# A minibinder against a bacterial DUF4279 domain-containing protein

The starting design is a 69-residue minibinder that lays three strands against a largely helical surface of its target, a bacterial DUF4279 domain-containing protein. All structures and outcomes here are computational predictions, not experimental measurements.

Target sequence, possibly one domain of the protein: MNAPVSAAELKEKLKKEKTIEVCGLAFRIRRVPLLFLGDETADFWSIARQGKDALAKRINELIANPKLPQFRRVLLYGVISPKICVGDEDKDAVPVDAILSEYSLAVGLYVEIINFTLDSITKET

Starting design: ESRLQRRLRRHAREAVRRAREFFGERVPGAEPAVVIIVPADLNPPTAFVFVIFENPEGEIFIRLYAYPL

A model of the two together, with the target as the first chain:
Amino acid sequence: MNAPVSAAELKEKLKKEKTIEVCGLAFRIRRVPLLFLGDETADFWSIARQGKDALAKRINELIANPKLPQFRRVLLYGVISPKICVGDEDKDAVPVDAILSEYSLAVGLYVEIINFTLDSITKET
Amino acid sequence: ESRLQRRLRRHAREAVRRAREFFGERVPGAEPAVVIIVPADLNPPTAFVFVIFENPEGEIFIRLYAYPL
């Protein structure tokens, strides 16, 4: 189980951004800080080492009542292209509230950004 | 069993199927360990489903899916 990482695997882990498709539209996204998944500093995976039940309890606490500010932070930070902004003053950007008003777009982007974030997490040994 | 409960069970099964396909290509031997369904007050209401897989070494892998309710 301690085989050296392959070149392909390392390149995938080192990716800083990804192009995804949501609702037929292409977006460039990046990973978000783990604290966006909770109100504590990123100790998410150290809880996982305590066991599946501890991890499940933490996930339930984090997202039992997902809040609009969490969705906004993930979209604002996680979408690189097109540029997303608060408000509508920047005509070269998309207001985040315009995205949030479109369910399939908002949820699709959220899920893709979170999964990209989770896919890159390196477990401690 | 209510209509909601049947929908949640169906969503959980679909989420596990998708996660098995995803992890089967990437993490040999990973099997489902925990499925967490989290409702969200969106419009429409949404079930976020976290699927937790574990390999024989005890390493944990997570995928998230969303389904309207």

The binder's first strand runs past target K52, A56, I59 and I63. Its second strand sets F48 against target F71 and Y110, and F50 against target I59 and I63, while T46 hydrogen-bonds to target Y103. On the third strand, L64 meets target V111 and I114 and makes a backbone hydrogen bond to target N115. Each variant is made from, and compared with, the best design so far, called the working design.

## The second and third strands and their surroundings

The first variant combines P39F and F48L, and it is favored by the calculation. Binder P39, on the first strand, only grazes target A64 and P66, and the phenylalanine finds no consistent partner. On the second strand, L48 keeps target Y110 but gives up F71, which binder A40 now reaches. Removing a proline may suit the strand, though neither substitution can be credited alone. Both enter the working design.

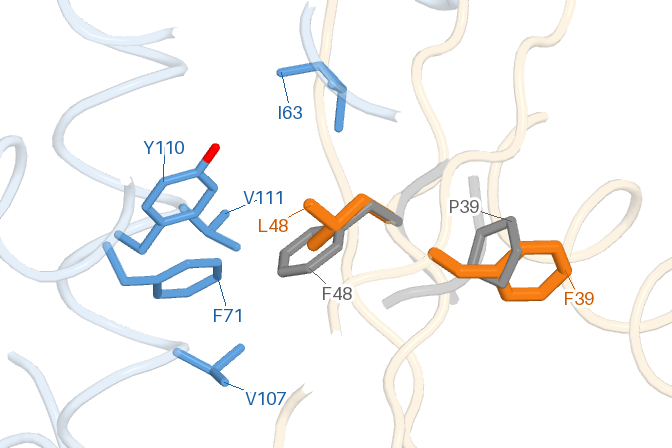
Binder F48L and P39F near target F71, V107 and Y110, with old side chains gray, new ones orange and target residues blue. Dashes in these pictures mark polar contacts in a single prediction; the text follows the consensus of the predictions, so the two can differ.

With I52R and L64H, predicted binding is much weaker. Binder position 52, on the second strand, trades a nonpolar contact with target A56 for a positive charge near target R49, a likely repulsion. Binder H64 adds a hydrogen bond to target N115 but loses Y110. The binder settles in a different position, and the working design stands.

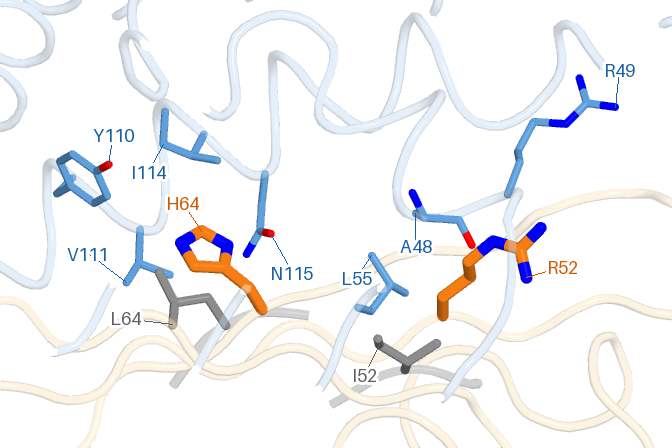
Binder L64H and I52R, with target R49, L55, I114 and N115.

F61N and L64P, both on the third strand, are predicted to be severely damaging. Binder position 61 loses target T122. Binder P64 touches only target N115, abandoning Y110, V111 and I114, and the backbone hydrogen bond disappears as the binder moves. Proline has no backbone NH and fits poorly in a strand, so it is a plausible cause.

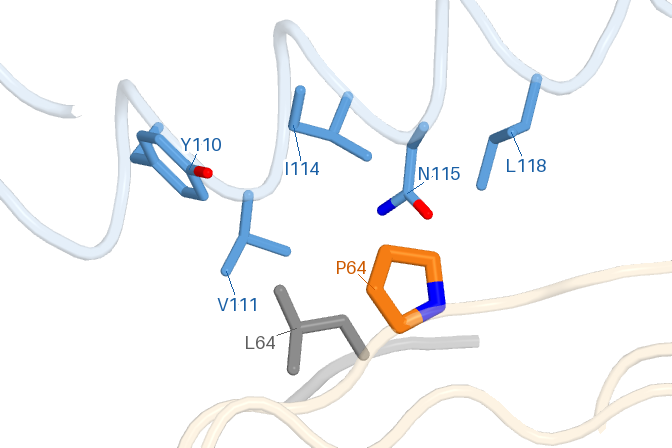
Binder L64P beside target Y110, V111, I114 and N115.

F50L, made alone, ranks far lower. The binder's phenylalanine spans target I59, I63 and L118 from the second strand, whereas leucine reaches only I59. Binder I36 also loses its contact with target I59. Both side chains at position 50 are hydrophobic, so the result suggests that this site needs the size and reach of the ring.

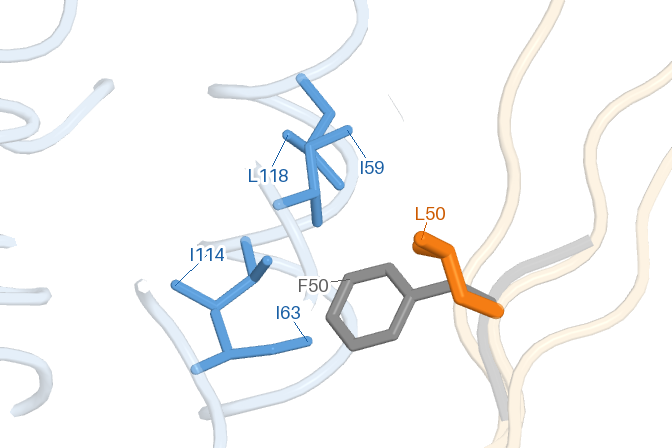
Binder F50L among target I59, I63 and L118.

The pair F61I and L64Y comes out far behind in the prediction. The calculation cannot place this binder reliably, so there are no new contacts to read. Tyrosine may be too bulky for the space that binder L64 fills among target Y110, V111 and I114, although replacing binder F61, which rests against target T122, could contribute.

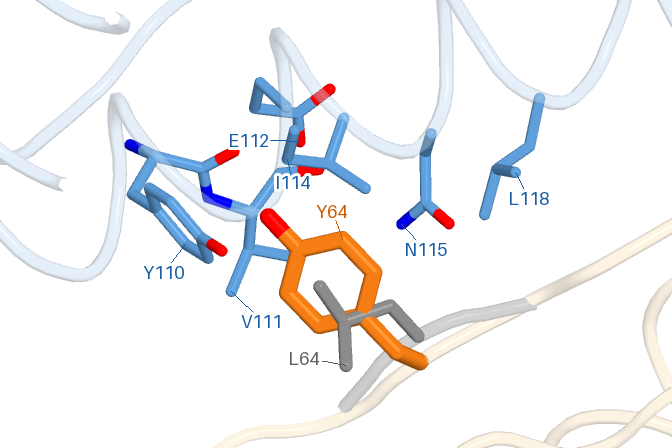
Binder L64Y, laid onto the earlier design's pose, near target Y110, V111 and I114.

## Around target Y103 and F71, and the interface edges

N43M with Y67I is disfavored by the calculation. Binder position 43, in a loop, only brushes target Y103 as either asparagine or methionine. On the third strand, binder Y67 has a similarly faint contact with that tyrosine, which isoleucine lacks. Binder E59 also loses target K123, but these small changes do not clearly explain the outcome.

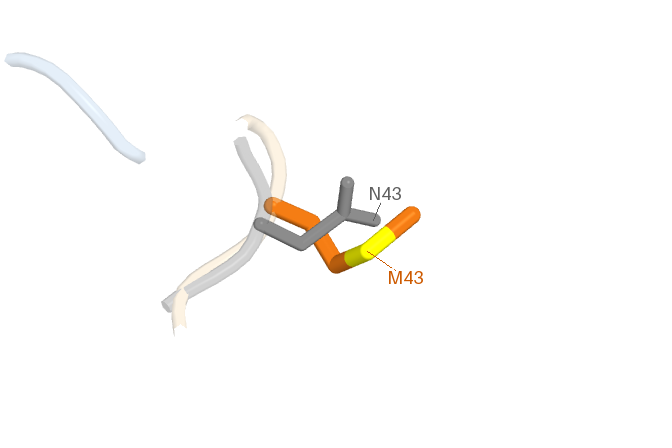
Binder N43M, with no target residue close enough to be drawn.

Combining L48F and F61L leaves the prediction about level. The restored ring at binder position 48 adds target F71 and V107 to its contact with Y110. Meanwhile, binder L61 loses target T122 and only skims K123, and binder A40 releases target F71. Gains and losses may cancel, and neither substitution is kept.

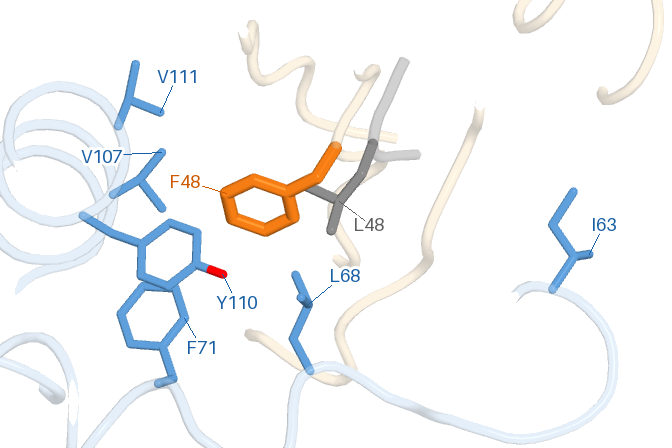
Binder L48F beside target F71, V107 and Y110.

For V34R with F61L, predicted binding is weaker. Binder V34, on the first strand, lies against target K52 and A56, while the arginine has no lasting contact. Binder L61 retains target T122 this time. The loss therefore points toward position 34, where a long cation may be a poor neighbor for the target's lysine.

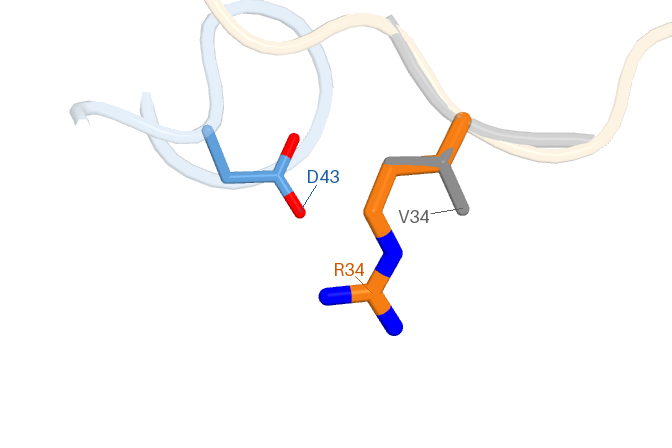
Binder V34R and target D43, with the old binder laid onto the new pose.

L42D together with R63A ranks far lower, and no dependable binding arrangement emerges. Binder L42 normally extends from a loop onto target F71 and Y103, an aromatic surface that would offer little to a charged aspartate. Binder R63, on the third strand, lies against target N115, and alanine removes most of that side chain. Either change could be responsible.

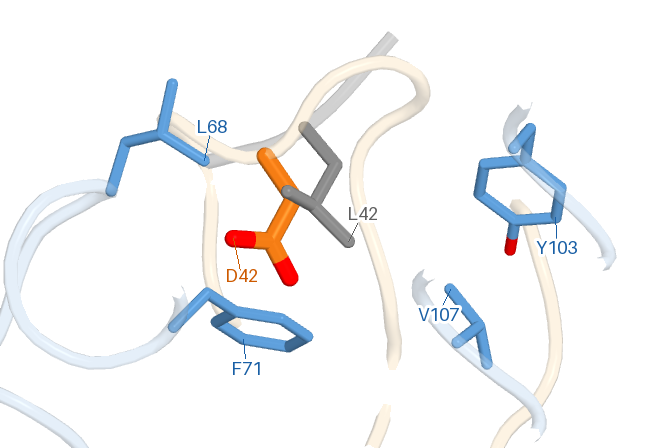
Binder L42D, laid onto the earlier design's pose, near target F71 and Y103.

## Around target K52 and K123

V34E and I60H come out behind in the prediction. Binder E34 forms no salt bridge with target K52 and merely grazes A56. On the third strand, binder position 60 leaves target K52 for K123, and binder A33 loses its own contact with K52. With both charges tried at position 34, though never alone, a compact nonpolar residue seems the better fit.

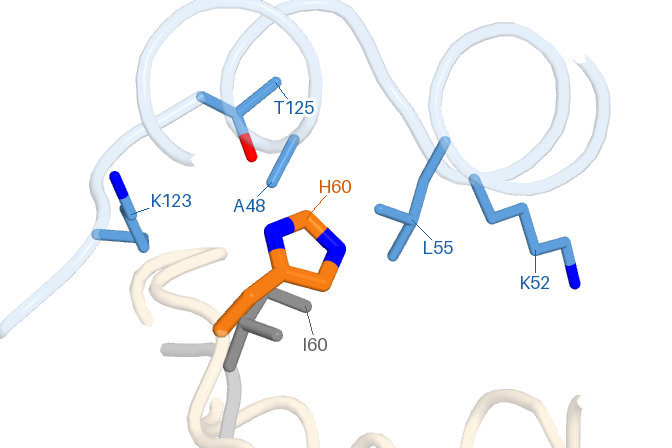
Binder I60H, with target K52, L55 and K123.

N43M paired with E59N is predicted to be tolerated, with no real gain, and is not kept. Binder M43 again hardly reaches target Y103. At binder position 59, on the third strand, asparagine keeps target E124 and exchanges K123 for a hydrogen bond to T125. The result hints that Y67I was the costlier partner in the earlier N43M variant.

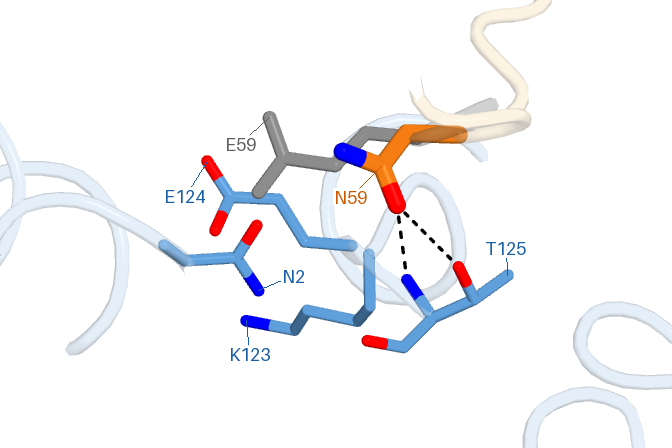
Binder E59N beside target K123, E124 and T125.

The combination of E31D and V38I is predicted to be advantageous. Binder position 31, in a loop, has no regular target contact in either form. On the first strand, the larger I38 keeps target I63 and reaches P66 in place of A64. Contacts with target K52 also rearrange: binder P32 gains a backbone hydrogen bond, binder I52 moves against it, and binder E54 swaps its salt bridge for a hydrogen bond to the lysine's backbone. A better seating of the strand may explain the gain. Both substitutions join the working design.

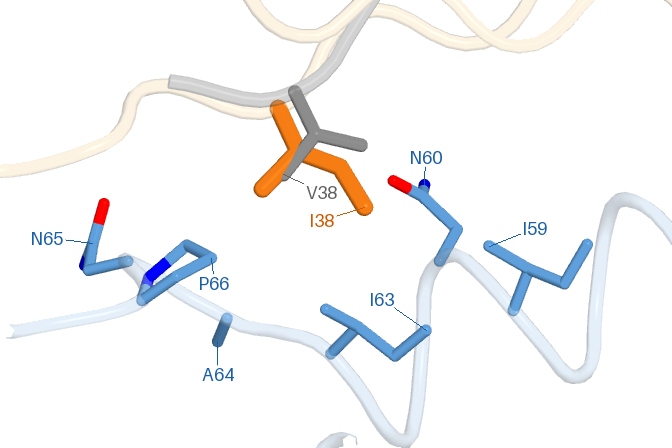
Binder V38I near target I63, A64 and P66.

F23L with E59D ranks about the same and is not carried forward. Binder position 23 lies in the helix and does not engage the target with either side chain. The shorter aspartate at binder position 59 only just reaches target K123 and T125, suggesting that the glutamate's contact with K123 contributes little.

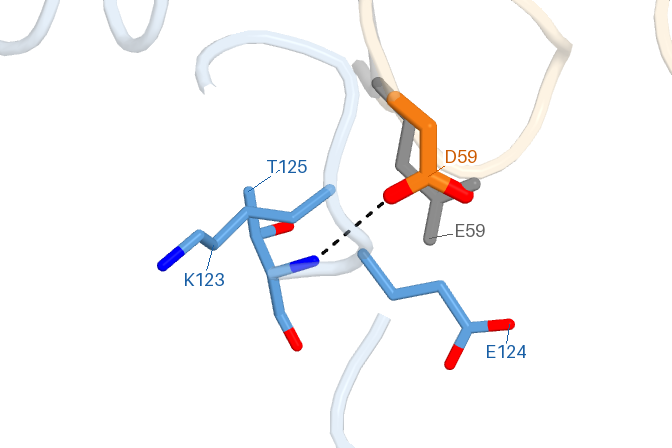
Binder E59D near target K123 and T125.

R26L alone makes no appreciable difference to predicted binding. The binder's loop arginine has only a glancing contact with target K123, and leucine has none that persists. This position appears too peripheral for its charge to matter, and R26 stays.

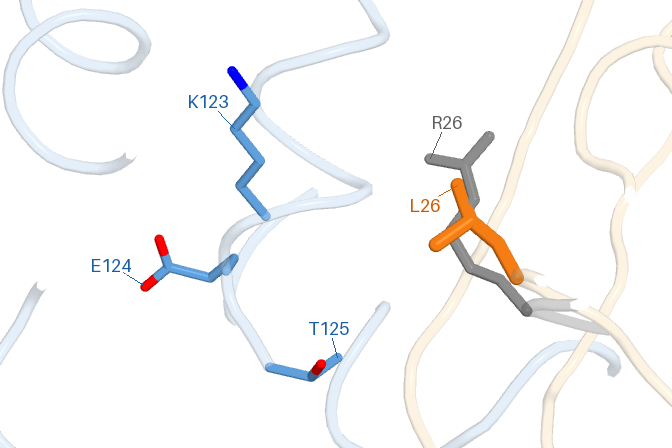
Binder R26L, with target K123, E124 and T125.

## The hydrophobic center and its flanks

F50H is disfavored by the calculation. Histidine keeps a flat ring at this binder position, but one that is smaller and polar, and it holds none of the contacts with target I59, I63 and L118. Together with F50L, this suggests that the site needs both bulk and hydrophobicity.

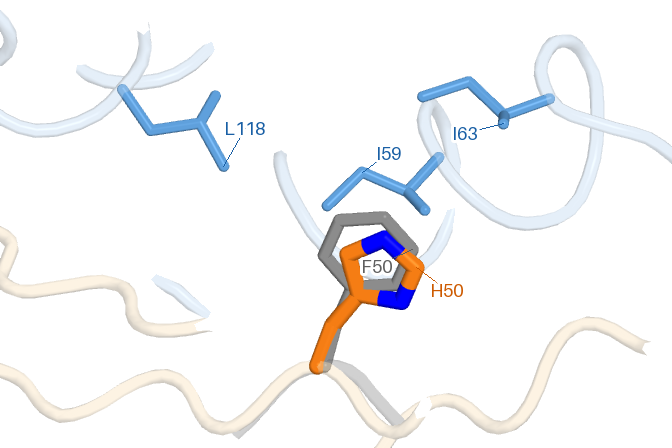
Binder F50H among target I59, I63 and L118.

With E59R and R63L, the variant comes out far behind in the prediction, and its placement on the target is uncertain. Binder R59 would bring a positive charge toward target K123, unlike the tolerated asparagine and aspartate. Binder L63 removes the arginine that lies along target N115. The two effects cannot be separated.

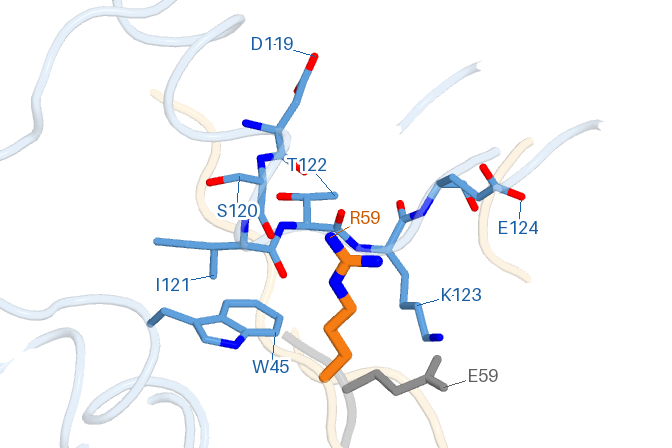
Binder E59R, laid onto the earlier design's pose, near target D119, K123 and E124.

L48F, now made alone, ranks higher and enters the working design. Binder L48 touches target P66 and Y110, while phenylalanine covers V107 and Y110, a nonpolar surface well suited to an aromatic ring. The first strand also resettles, with binder V35 meeting target A56 and N60 as binder V34 and I36 lose contacts. This reversal suggests that P39F supplied the first variant's gain, although the surrounding sequence has since changed.

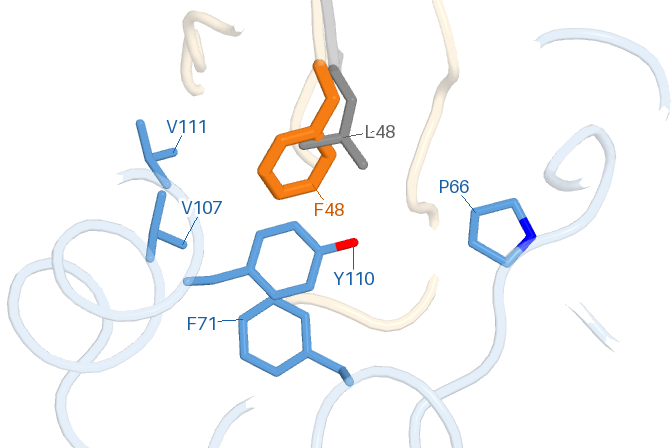
Binder L48F beside target P66, V107 and Y110.

Predicted binding is weaker with D41N and F61Y. In the loop after the first strand, binder D41 rests against target L68, which asparagine scarcely reaches, and binder F39 loses L68 too. Binder Y61 gains target T122, and binder F48 gains target F71, but these additions apparently do not make up for the loosened loop.

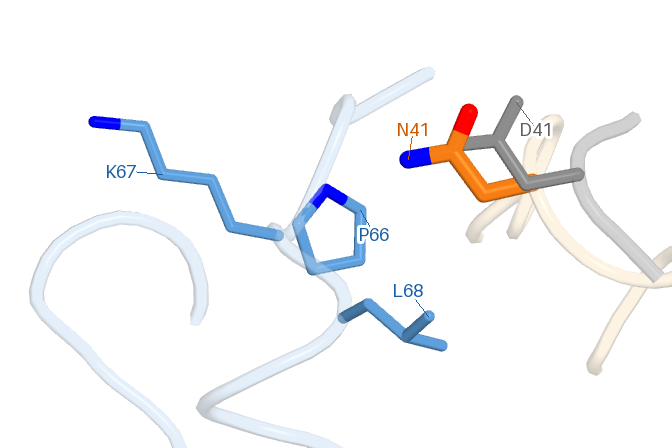
Binder D41N near target P66, K67 and L68.

D41A with R63Y is predicted to be heavily damaging, and the calculation finds no convincing complex. Alanine shortens the binder side chain that meets target L68, while tyrosine replaces the arginine beside target N115. All three variants lacking binder R63 have lost a reliable placement, which implicates that residue, though each carries a second substitution.

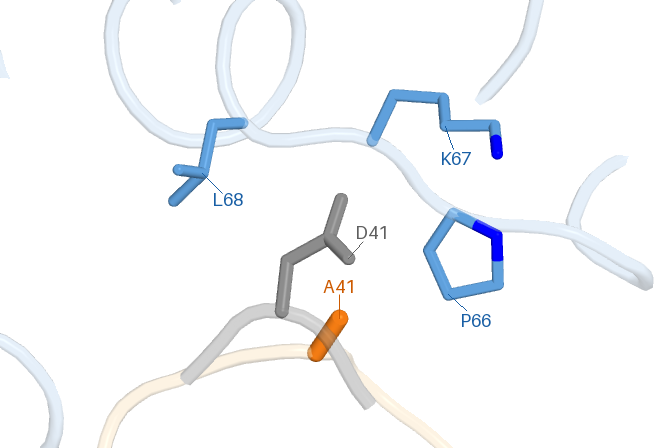
Binder D41A, laid onto the earlier design's pose, near target P66, K67 and L68.

## The complete interface

The best design overall is the one produced by L48F alone. It differs from the start by E31D, V38I and P39F, ranks far higher, and has a confidently predicted interface.

Final design: ESRLQRRLRRHAREAVRRAREFFGERVPGADPAVVIIIFADLNPPTAFVFVIFENPEGEIFIRLYAYPL

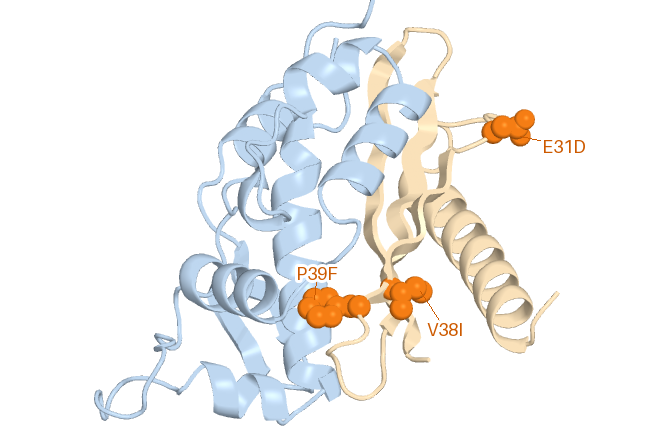
The final complex, with the target pale blue, the binder pale orange and the side chains that differ from the start as orange spheres.

The predictions favor a broad hydrophobic face on the binder's strands. The clearest evidence, from single substitutions, supports phenylalanine at binder position 50 against target I59, I63 and L118, and at position 48 against target V107 and Y110. In the final model, binder F39 covers target P66, K67, L68 and F71, and binder I37 meets target I63 and P66. Binder I38 no longer makes a regular contact, so its role may be indirect.

Paired substitutions give less certain support for nonpolar side chains at binder positions 34, 42, 52 and 60, for aspartate at 41 and for arginine at 63. They also favor leucine at binder position 64, beside target I114, with its backbone hydrogen bond to target N115 intact. Binder positions 23 and 26 appear permissive, and position 59 accepts asparagine or aspartate.

The calculations argue against a smaller or polar residue at binder position 50, and against proline, histidine or tyrosine at 64. They also suggest avoiding positive charge near target R49, K52 and K123, and negative charge against target F71 and Y103.